Biochemist: The target is a UspA domain-containing protein from an unclassified Leptolyngbya.

Target sequence: MFKRILVALDSSSLRQTVFDQALDLAQATGAKLMLLHVLSAYEEGSPGIPIRSYQAYYPVLDDAVWKDYQKRWETFESNRMAMLEREADLAKTTGVEAEFSQAAGDPATTICAVAKSWEADLIVVGSHRRRGLGELLLGSVSNHVMHHAACSVMVVHSGHDAGSESPVAAAASHA

Starting minibinder: MKKKKKGFRKLFPFSEASEKNLEKEFRAYYEKEVEENEVNEEEEKFLEADFRKFYEFHRELYRRYQ

Predicted complex (target, then binder):
């Protein structure tokens, strides 16, 4: 029976499903939640890095472009913290004890490290792939967590990943 | 682990060794993004300086959370 559930949240479209399923499980088991968001430069939904393009080509990206990127990132950081606070408050209104934390770094290793130090007995994580990494079936985060966590892992899948991806075909040949 | 105003508790045990690996991970991500944007030969000579700004910003962000 689970007592301490670490919920790994990110900025993907799967965030809400991960939270809802973890909350439902905590309600059913009486477990405590830790809501963790690890800010990563390569997570889906984070500000895109400024890369040269043929229409806006310059010899060097100027300081105004980089200052704008920094400001968009600071806004993203603040908004994600506010989301964690609201999610923890929501859990409390349903009778679930919840803590939250925001970190920055590699999500896969940070999730495993926090789970160990907080003594989680379950990690709930989404299957969503990170921007630019190209995993088709499992995201690199969920795959790493399954292989390296010292506790049980629940992987939350989307039904059809918002139709922007069609990851299912390649894996079916190996069933 | 509860958030408190008088101080942040360190949430993960990573040290400078974790920071040492950050540049490698950021460069892999940055190079993939550059590849997807079809950067031409003249643009390549500015890529290192642009990467430095990107990496230094995120390294500082990560340090703030330690």
């Amino acid at each position: 029976m689970f007592k301490r559930i670490l919920v790994a949240l990110d900025s993907s479209s799967l965030r809400q499903t991960v939270f809802d399923q973890a909350l439902d499980l905590a309600q059913a088991t009486g477990a405590k939640l830790m809501l963790l968001h690890v800010l990563s430069a390569y997570e889906e939904g984070s500000p895109g890095i400024p890369i040269r393009s043929y229409q806006a080509y310059y010899p060097v990206l100027d300081d105004a472009v980089w200052k704008d990127y920094q400001k968009r990132w600071e806004t993203f950081e603040s908004n994600r913290m506010a989301m964690l606070e609201r999610e923890a408050d929501l859990a409390k209104t349903t009778g679930v004890e919840a803590e939250f934390s925001q970190a920055a770094g590699d999500p896969a290793t940070t999730i495993c490290a926090v789970a160990k130090s907080w003594e989680a007995d379950l990690i709930v994580v989404g299957s969503h792939r990170r921007r630019g990494l190209g995993e088709l079936l499992l995201g690199s985060v969920s795959n790493h967590v399954m292989h390296h966590a010292a506790c049980s892992v629940m992987v939350v899948h989307s039904g059809h990943d918002a139709g922007s991806e069609s990851p299912v075909a390649a894996a079916a040949s190996h069933a | 682990m509860k958030k408190k105003k008088k101080g942040f508790r360190k949430l993960f045990p990573f040290s400078e060794a974790s920071e040492k690996n950050l540049e490698k991970e950021f460069r892999a991500y940055y190079e993939k993004e550059v590849e997807e944007n079809e950067v031409n030969e003249e643009e390549e000579k500015f890529l290192e300086a642009d990467f430095r700004k990107f990496y230094e910003f995120h390294r500082e962000l990560y340090r703030r959370y330690q």

Structural biologist: All the structures and outcomes here are computed predictions, with no experimental measurement behind them.

Biochemist: Taking the starting binder as the template, what does phenylalanine in place of Leu11 do?

Structural biologist: Predicted affinity hardly changes, so the template stays. The leucine, in a binder loop, rests against target Val114, whereas phenylalanine finds no stable partner. The binder shifts and its Asp50 loses a salt bridge to target Arg52, at no evident cost.

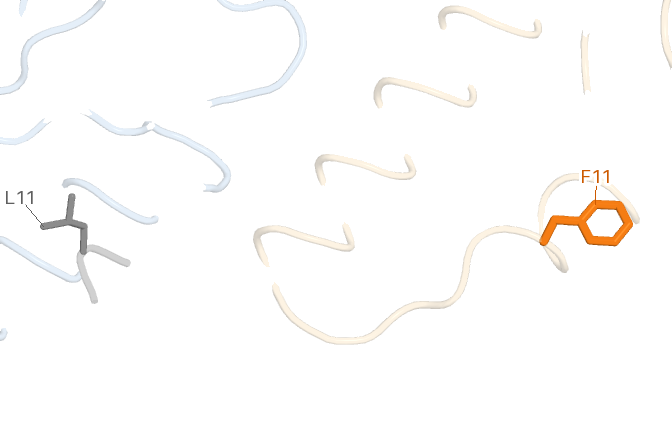
Phenylalanine (orange) in place of Leu11 (gray), with the old binder overlaid on the new pose; target residues, blue elsewhere, are too distant to draw. Only one of the repeated predictions is pictured each time, with dashes for its possible hydrogen bonds; a bond that most other predictions lack is treated as absent in the text.

Biochemist: And arginine in place of Glu25?

Structural biologist: That mutant matches the template in silico. Glu25, on the binder's first helix, sits near the similarly negative Asp106 of the target. Arginine removes that pairing and meets target Tyr42 in a shifted pose, so relieving the repulsion seems insufficient by itself.

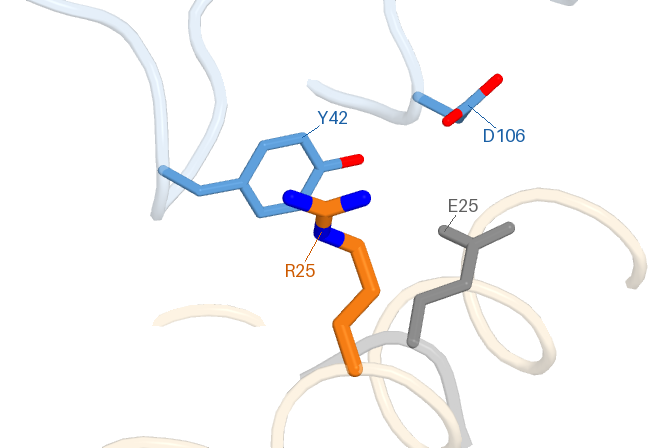
Arginine in place of Glu25, with target Tyr42 and Asp106.

Biochemist: What about methionine in place of Lys53, on the second helix?

Structural biologist: The modelled interface is no better or worse. Lysine forms a salt bridge with target Asp63 and touches Trp66. Methionine gives up the bridge but lies against the target's Leu61 and Trp66, perhaps an even trade of charge pairing for nonpolar contact.

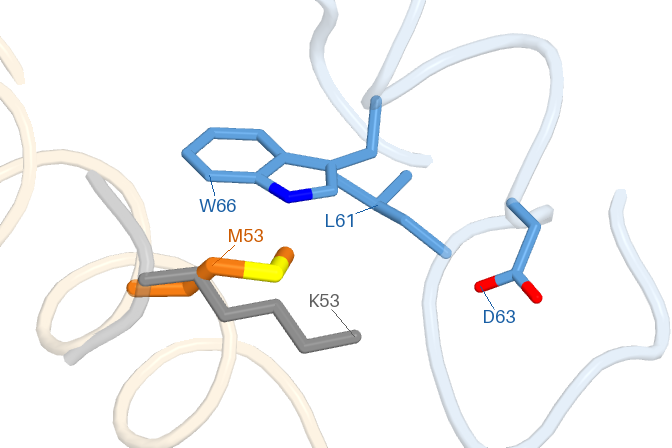
Methionine in place of Lys53, with target Leu61, Asp63 and Trp66.

Biochemist: How does alanine in place of His58 fare?

Structural biologist: Predicted affinity falls sharply. From the second helix, histidine nestles against target Ala41, Tyr69 and Trp73 and hydrogen-bonds to that tyrosine. The mutant cannot be placed reliably on the target, which suggests that the ring, its hydrogen bond or both anchor the binder.

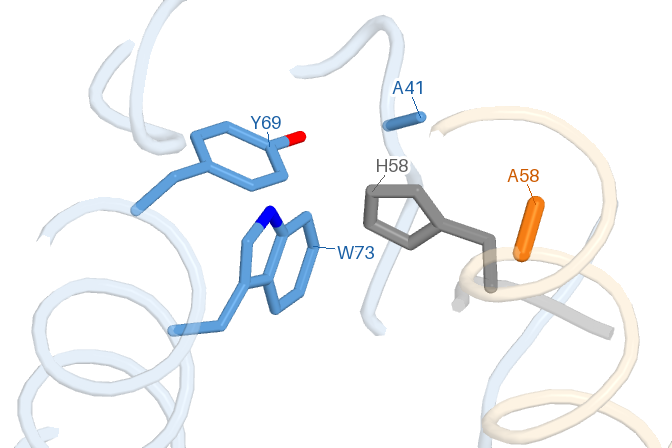
Alanine in place of His58, with target Ala41, Tyr69 and Trp73.

Biochemist: Suppose we combine glycine in place of Glu33, phenylalanine in place of Leu61, lysine in place of Tyr62 and glutamine in place of Arg64.

Structural biologist: This mutant underperforms in silico. Binder Phe61 keeps target Trp73 and adds Leu39, Glu77 and Ala104, but Gln64 loses the salt bridge to target Glu77. Binder Lys62 still touches target Ala104 and Gly105, and position 33 stays peripheral. The lost bridge, the missing tyrosine ring or a helix loosened by glycine could each contribute.

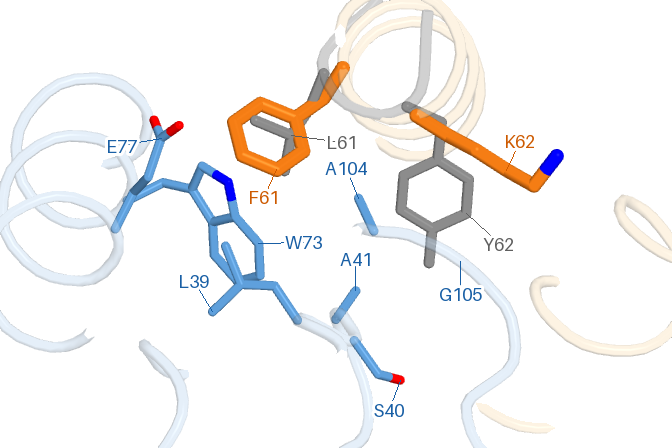
Phenylalanine in place of Leu61 and lysine in place of Tyr62, with target residues including Leu39, Trp73, Glu77, Ala104 and Gly105.

Biochemist: What happens with aspartate in place of Glu25?

Structural biologist: Predicted affinity stays level. The shorter acid no longer sits close to target Asp106 and touches Tyr42 instead. As the pose moves, binder Phe8 gains target Phe100 and Ser101, while binder Phe26 loses target Tyr42, so gains and losses may cancel.

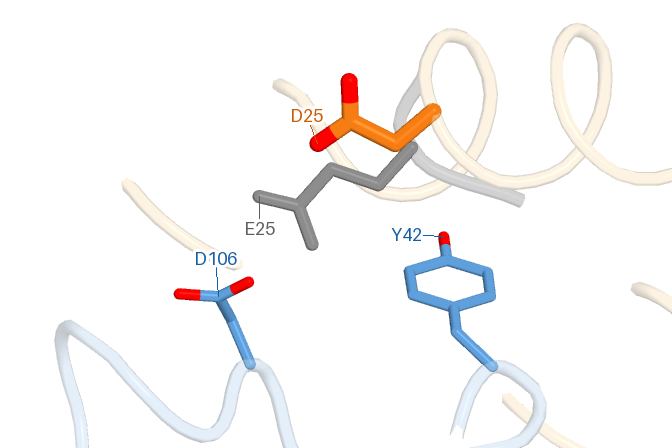
Aspartate in place of Glu25, with target Tyr42 and Asp106.

Biochemist: And alanine in place of Tyr29?

Structural biologist: The modelled interface holds steady. This first-helix tyrosine lies against target Tyr42 and Ile49, and alanine retains only Tyr42. The large ring appears dispensable in this template.

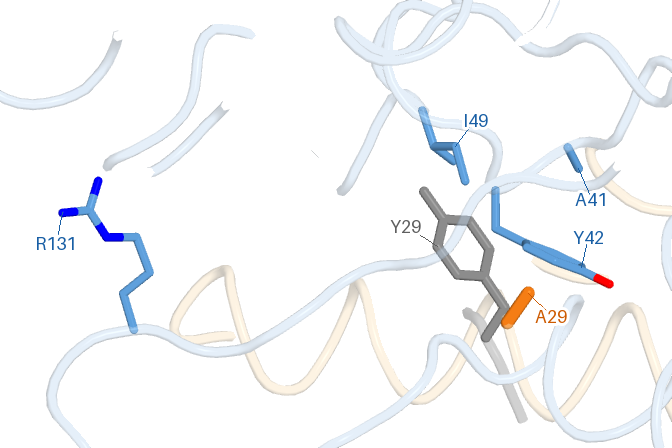
Alanine in place of Tyr29, with target Ala41, Tyr42, Ile49 and Arg131.

Biochemist: What does proline in place of Asp50 do?

Structural biologist: In silico, it performs about like the template. Aspartate pairs with target Arg52 and touches target Leu61; proline instead meets the target's Tyr54 and Tyr58 as the binder repositions. Proline usually strains a helix, and the contacts don't clearly explain why it is tolerated.

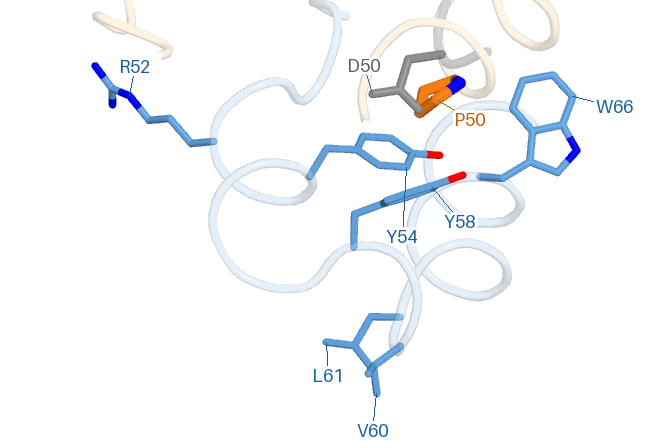
Proline in place of Asp50, with target residues including Arg52, Tyr54, Tyr58 and Leu61.

Biochemist: Now take phenylalanine in place of Glu42, aspartate in place of Glu43, arginine in place of Lys53 and histidine in place of Tyr65.

Structural biologist: Together they leave predicted affinity about the same. Binder Phe42 only grazes target Tyr54, Asp43 lets go of target Arg52 and Tyr57, and Arg53 preserves the bridge to target Asp63. Binder His65 covers less than tyrosine did, but keeps target Ala103, Ala104 and the hydrogen bond to Glu77, which may suffice.

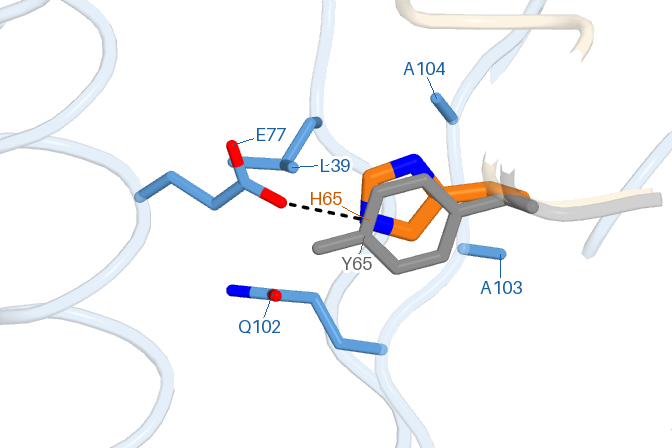
Histidine in place of Tyr65, with target Leu39, Glu77, Gln102, Ala103 and Ala104.

Biochemist: How about asparagine in place of Lys2, isoleucine in place of Leu11, tyrosine in place of Phe54 and phenylalanine in place of Leu61?

Structural biologist: The mutant ties in silico, so the starting design remains the template. In a shifted pose, binder Tyr54 leaves target Ala41, reaches target Leu61 and Tyr69, and hydrogen-bonds to the backbone of target Pro50. The binder's Ile11 and Phe61 also broaden their contacts, while Asn2 stays unengaged. A wider footprint need not raise predicted affinity.

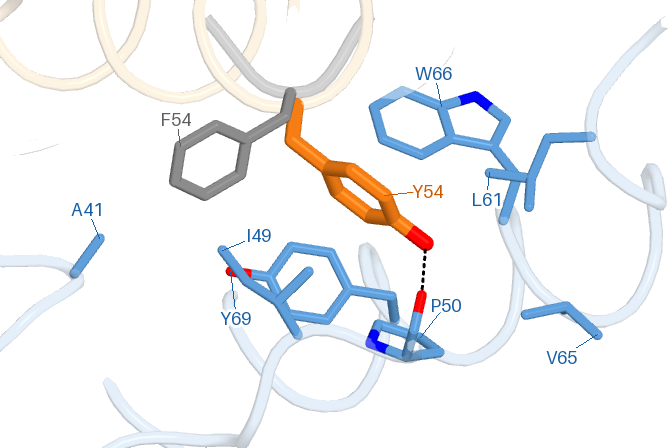
Tyrosine in place of Phe54, with target residues including Ile49, Pro50, Leu61, Trp66 and Tyr69.

Biochemist: What about tyrosine in place of Glu25?

Structural biologist: Predicted affinity rises, and this mutant becomes the template. Where glutamate faced target Asp106, tyrosine settles against the target's Tyr42, Leu133 and Gly134. The pose adjusts, with binder Phe26 and Tyr29 releasing target Tyr42. Arginine and aspartate also reach that residue without benefit, so the gain plausibly comes from an aromatic ring extending to Leu133 and Gly134.

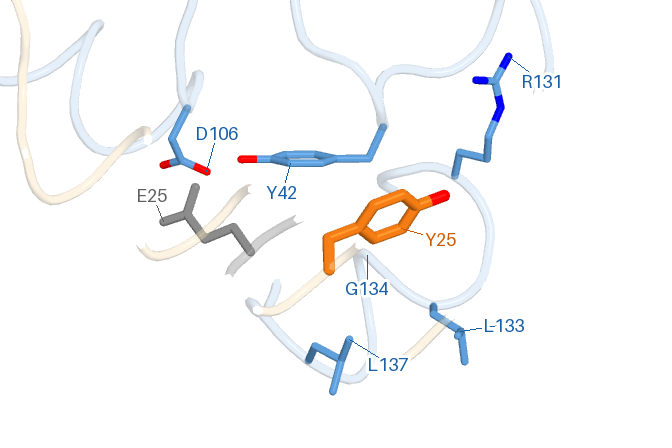
Tyrosine in place of Glu25, with target residues including Tyr42, Asp106, Leu133 and Gly134.

Biochemist: On that template, what does arginine in place of Lys5 do?

Structural biologist: It makes no real difference to predicted affinity. In this template the loop lysine already forms a salt bridge with target Glu85. Arginine keeps it and adds contact with target Met81, so either positive side chain seems to serve.

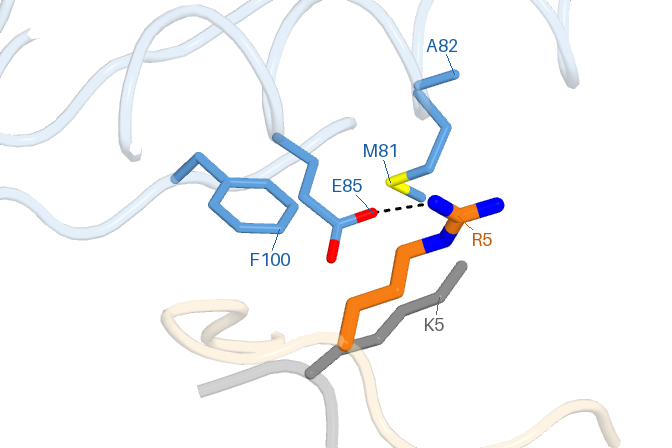
Arginine in place of Lys5, with target Met81, Ala82, Glu85 and Phe100.

Biochemist: And phenylalanine in place of Tyr65?

Structural biologist: The modelled interface neither improves nor deteriorates. Losing the hydroxyl removes hydrogen bonds to target Glu77 and Gln102, yet the ring still touches both, along with Leu39, Ala103 and Ala104. Since histidine is also tolerated in a combination, ring packing probably matters more here than those bonds.

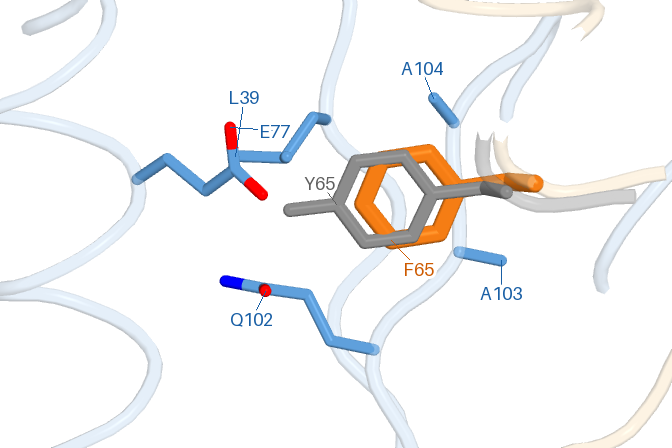
Phenylalanine in place of Tyr65, with target Leu39, Glu77, Gln102, Ala103 and Ala104.

Biochemist: Consider arginine in place of Lys2, serine in place of Pro13, phenylalanine in place of Glu33 and leucine in place of Phe54.

Structural biologist: This mutant outperforms the template in silico and replaces it. Binder Phe33 presses against target Ile51, which glutamate only brushed. Leu54 also reaches that isoleucine, keeping the target's Pro50, Leu61 and Tyr69 while giving up Ile49 and Trp66. Binder Ser13 skims the surface, and Arg2 has no lasting contact. Nonpolar cover around Ile51 is a reasonable explanation, but no single substitution can take the credit.

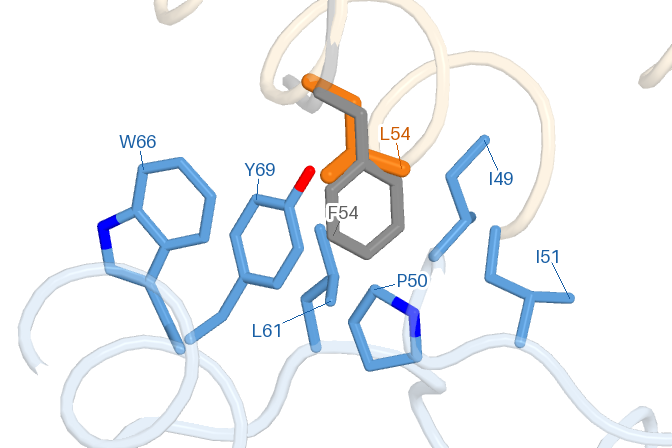
Leucine in place of Phe54, with target Ile49, Pro50, Ile51, Leu61, Trp66 and Tyr69.

Biochemist: What comes of glutamate in place of Lys10, serine in place of Phe14, lysine in place of Leu54 and isoleucine in place of Arg64?

Structural biologist: The modelled interface deteriorates badly. Binder Lys54 brings a charge among the target's Ile49, Pro50, Trp66 and Tyr69, and loses Ile51. Binder Ile64 cannot pair with target Glu77, while positions 10 and 14 were marginal already. The binder's loop also loses its salt bridge to target Glu85 and a backbone hydrogen bond to Phe100. Charge in a nonpolar patch is a likely culprit, though the substitutions can't be separated.

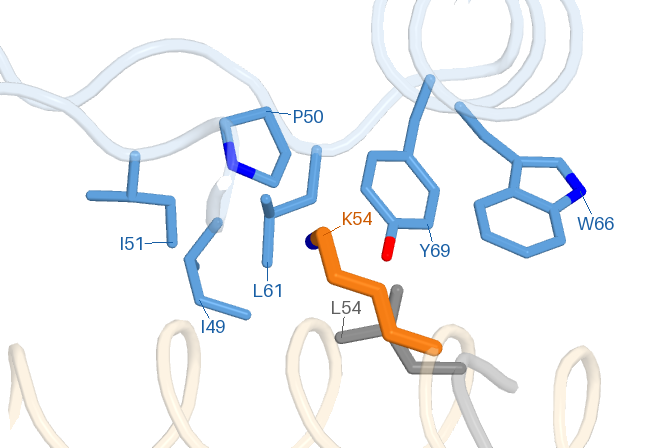
Lysine in place of Leu54, with target Ile49, Pro50, Ile51, Leu61, Trp66 and Tyr69.

Biochemist: And phenylalanine in place of Tyr62?

Structural biologist: Predicted affinity is essentially unchanged, and the template stands. Both rings lie against target Ala104 and Gly105 from the second helix, so the hydroxyl seems to add little.

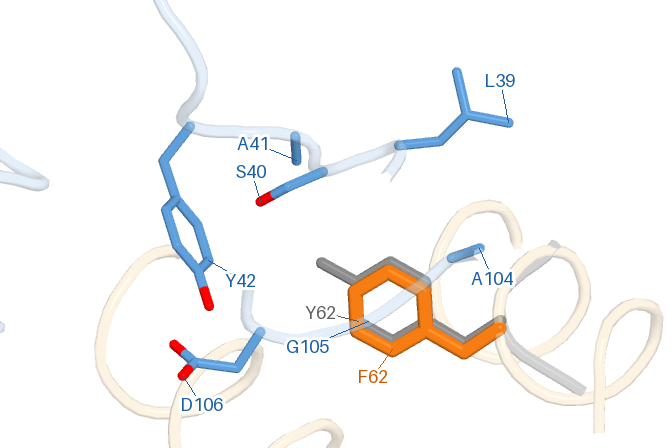
Phenylalanine in place of Tyr62, with target residues including Ala104 and Gly105.

Biochemist: Which design comes out best overall?

Structural biologist: The one carrying Arg2, Ser13, Tyr25, Phe33 and Leu54. It far outperforms the starting design in silico, and its interface is predicted with confidence.

Its sequence: MRKKKKGFRKLFSFSEASEKNLEKYFRAYYEKFVEENEVNEEEEKFLEADFRKLYEFHRELYRRYQ

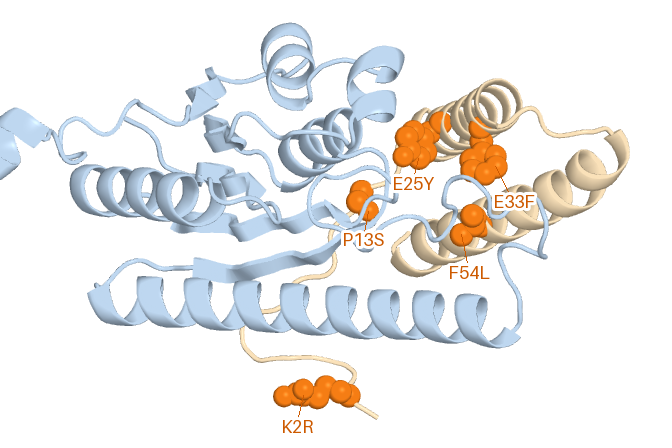
The whole final complex, with the target pale blue, the binder pale orange and side chains that differ from the start as orange spheres.

Biochemist: So what does this target want from a binder?

Structural biologist: On the second helix, the predictions favor histidine at 58, hydrogen-bonded to target Tyr69, and an uncharged, hydrophobic residue at 54, with binder Phe57 and Leu61 lying against target Trp73. Rings suit 62 and 65, near target Ala104, and either hydroxyl is optional. Arginine at 64 looks worth keeping for target Glu77, though it is only ever removed alongside other substitutions.

On the first helix, they favor tyrosine at 25, reaching target Leu133 and Gly134, and possibly phenylalanine at 33 together with leucine at 54 around target Ile51. The binder's loop adds backbone hydrogen bonds to target Phe100 and a positive residue at 5 facing target Glu85. The models argue against trimming binder His58 to alanine and, less directly, against putting a charge at 54 or giving up the salt bridge at 64.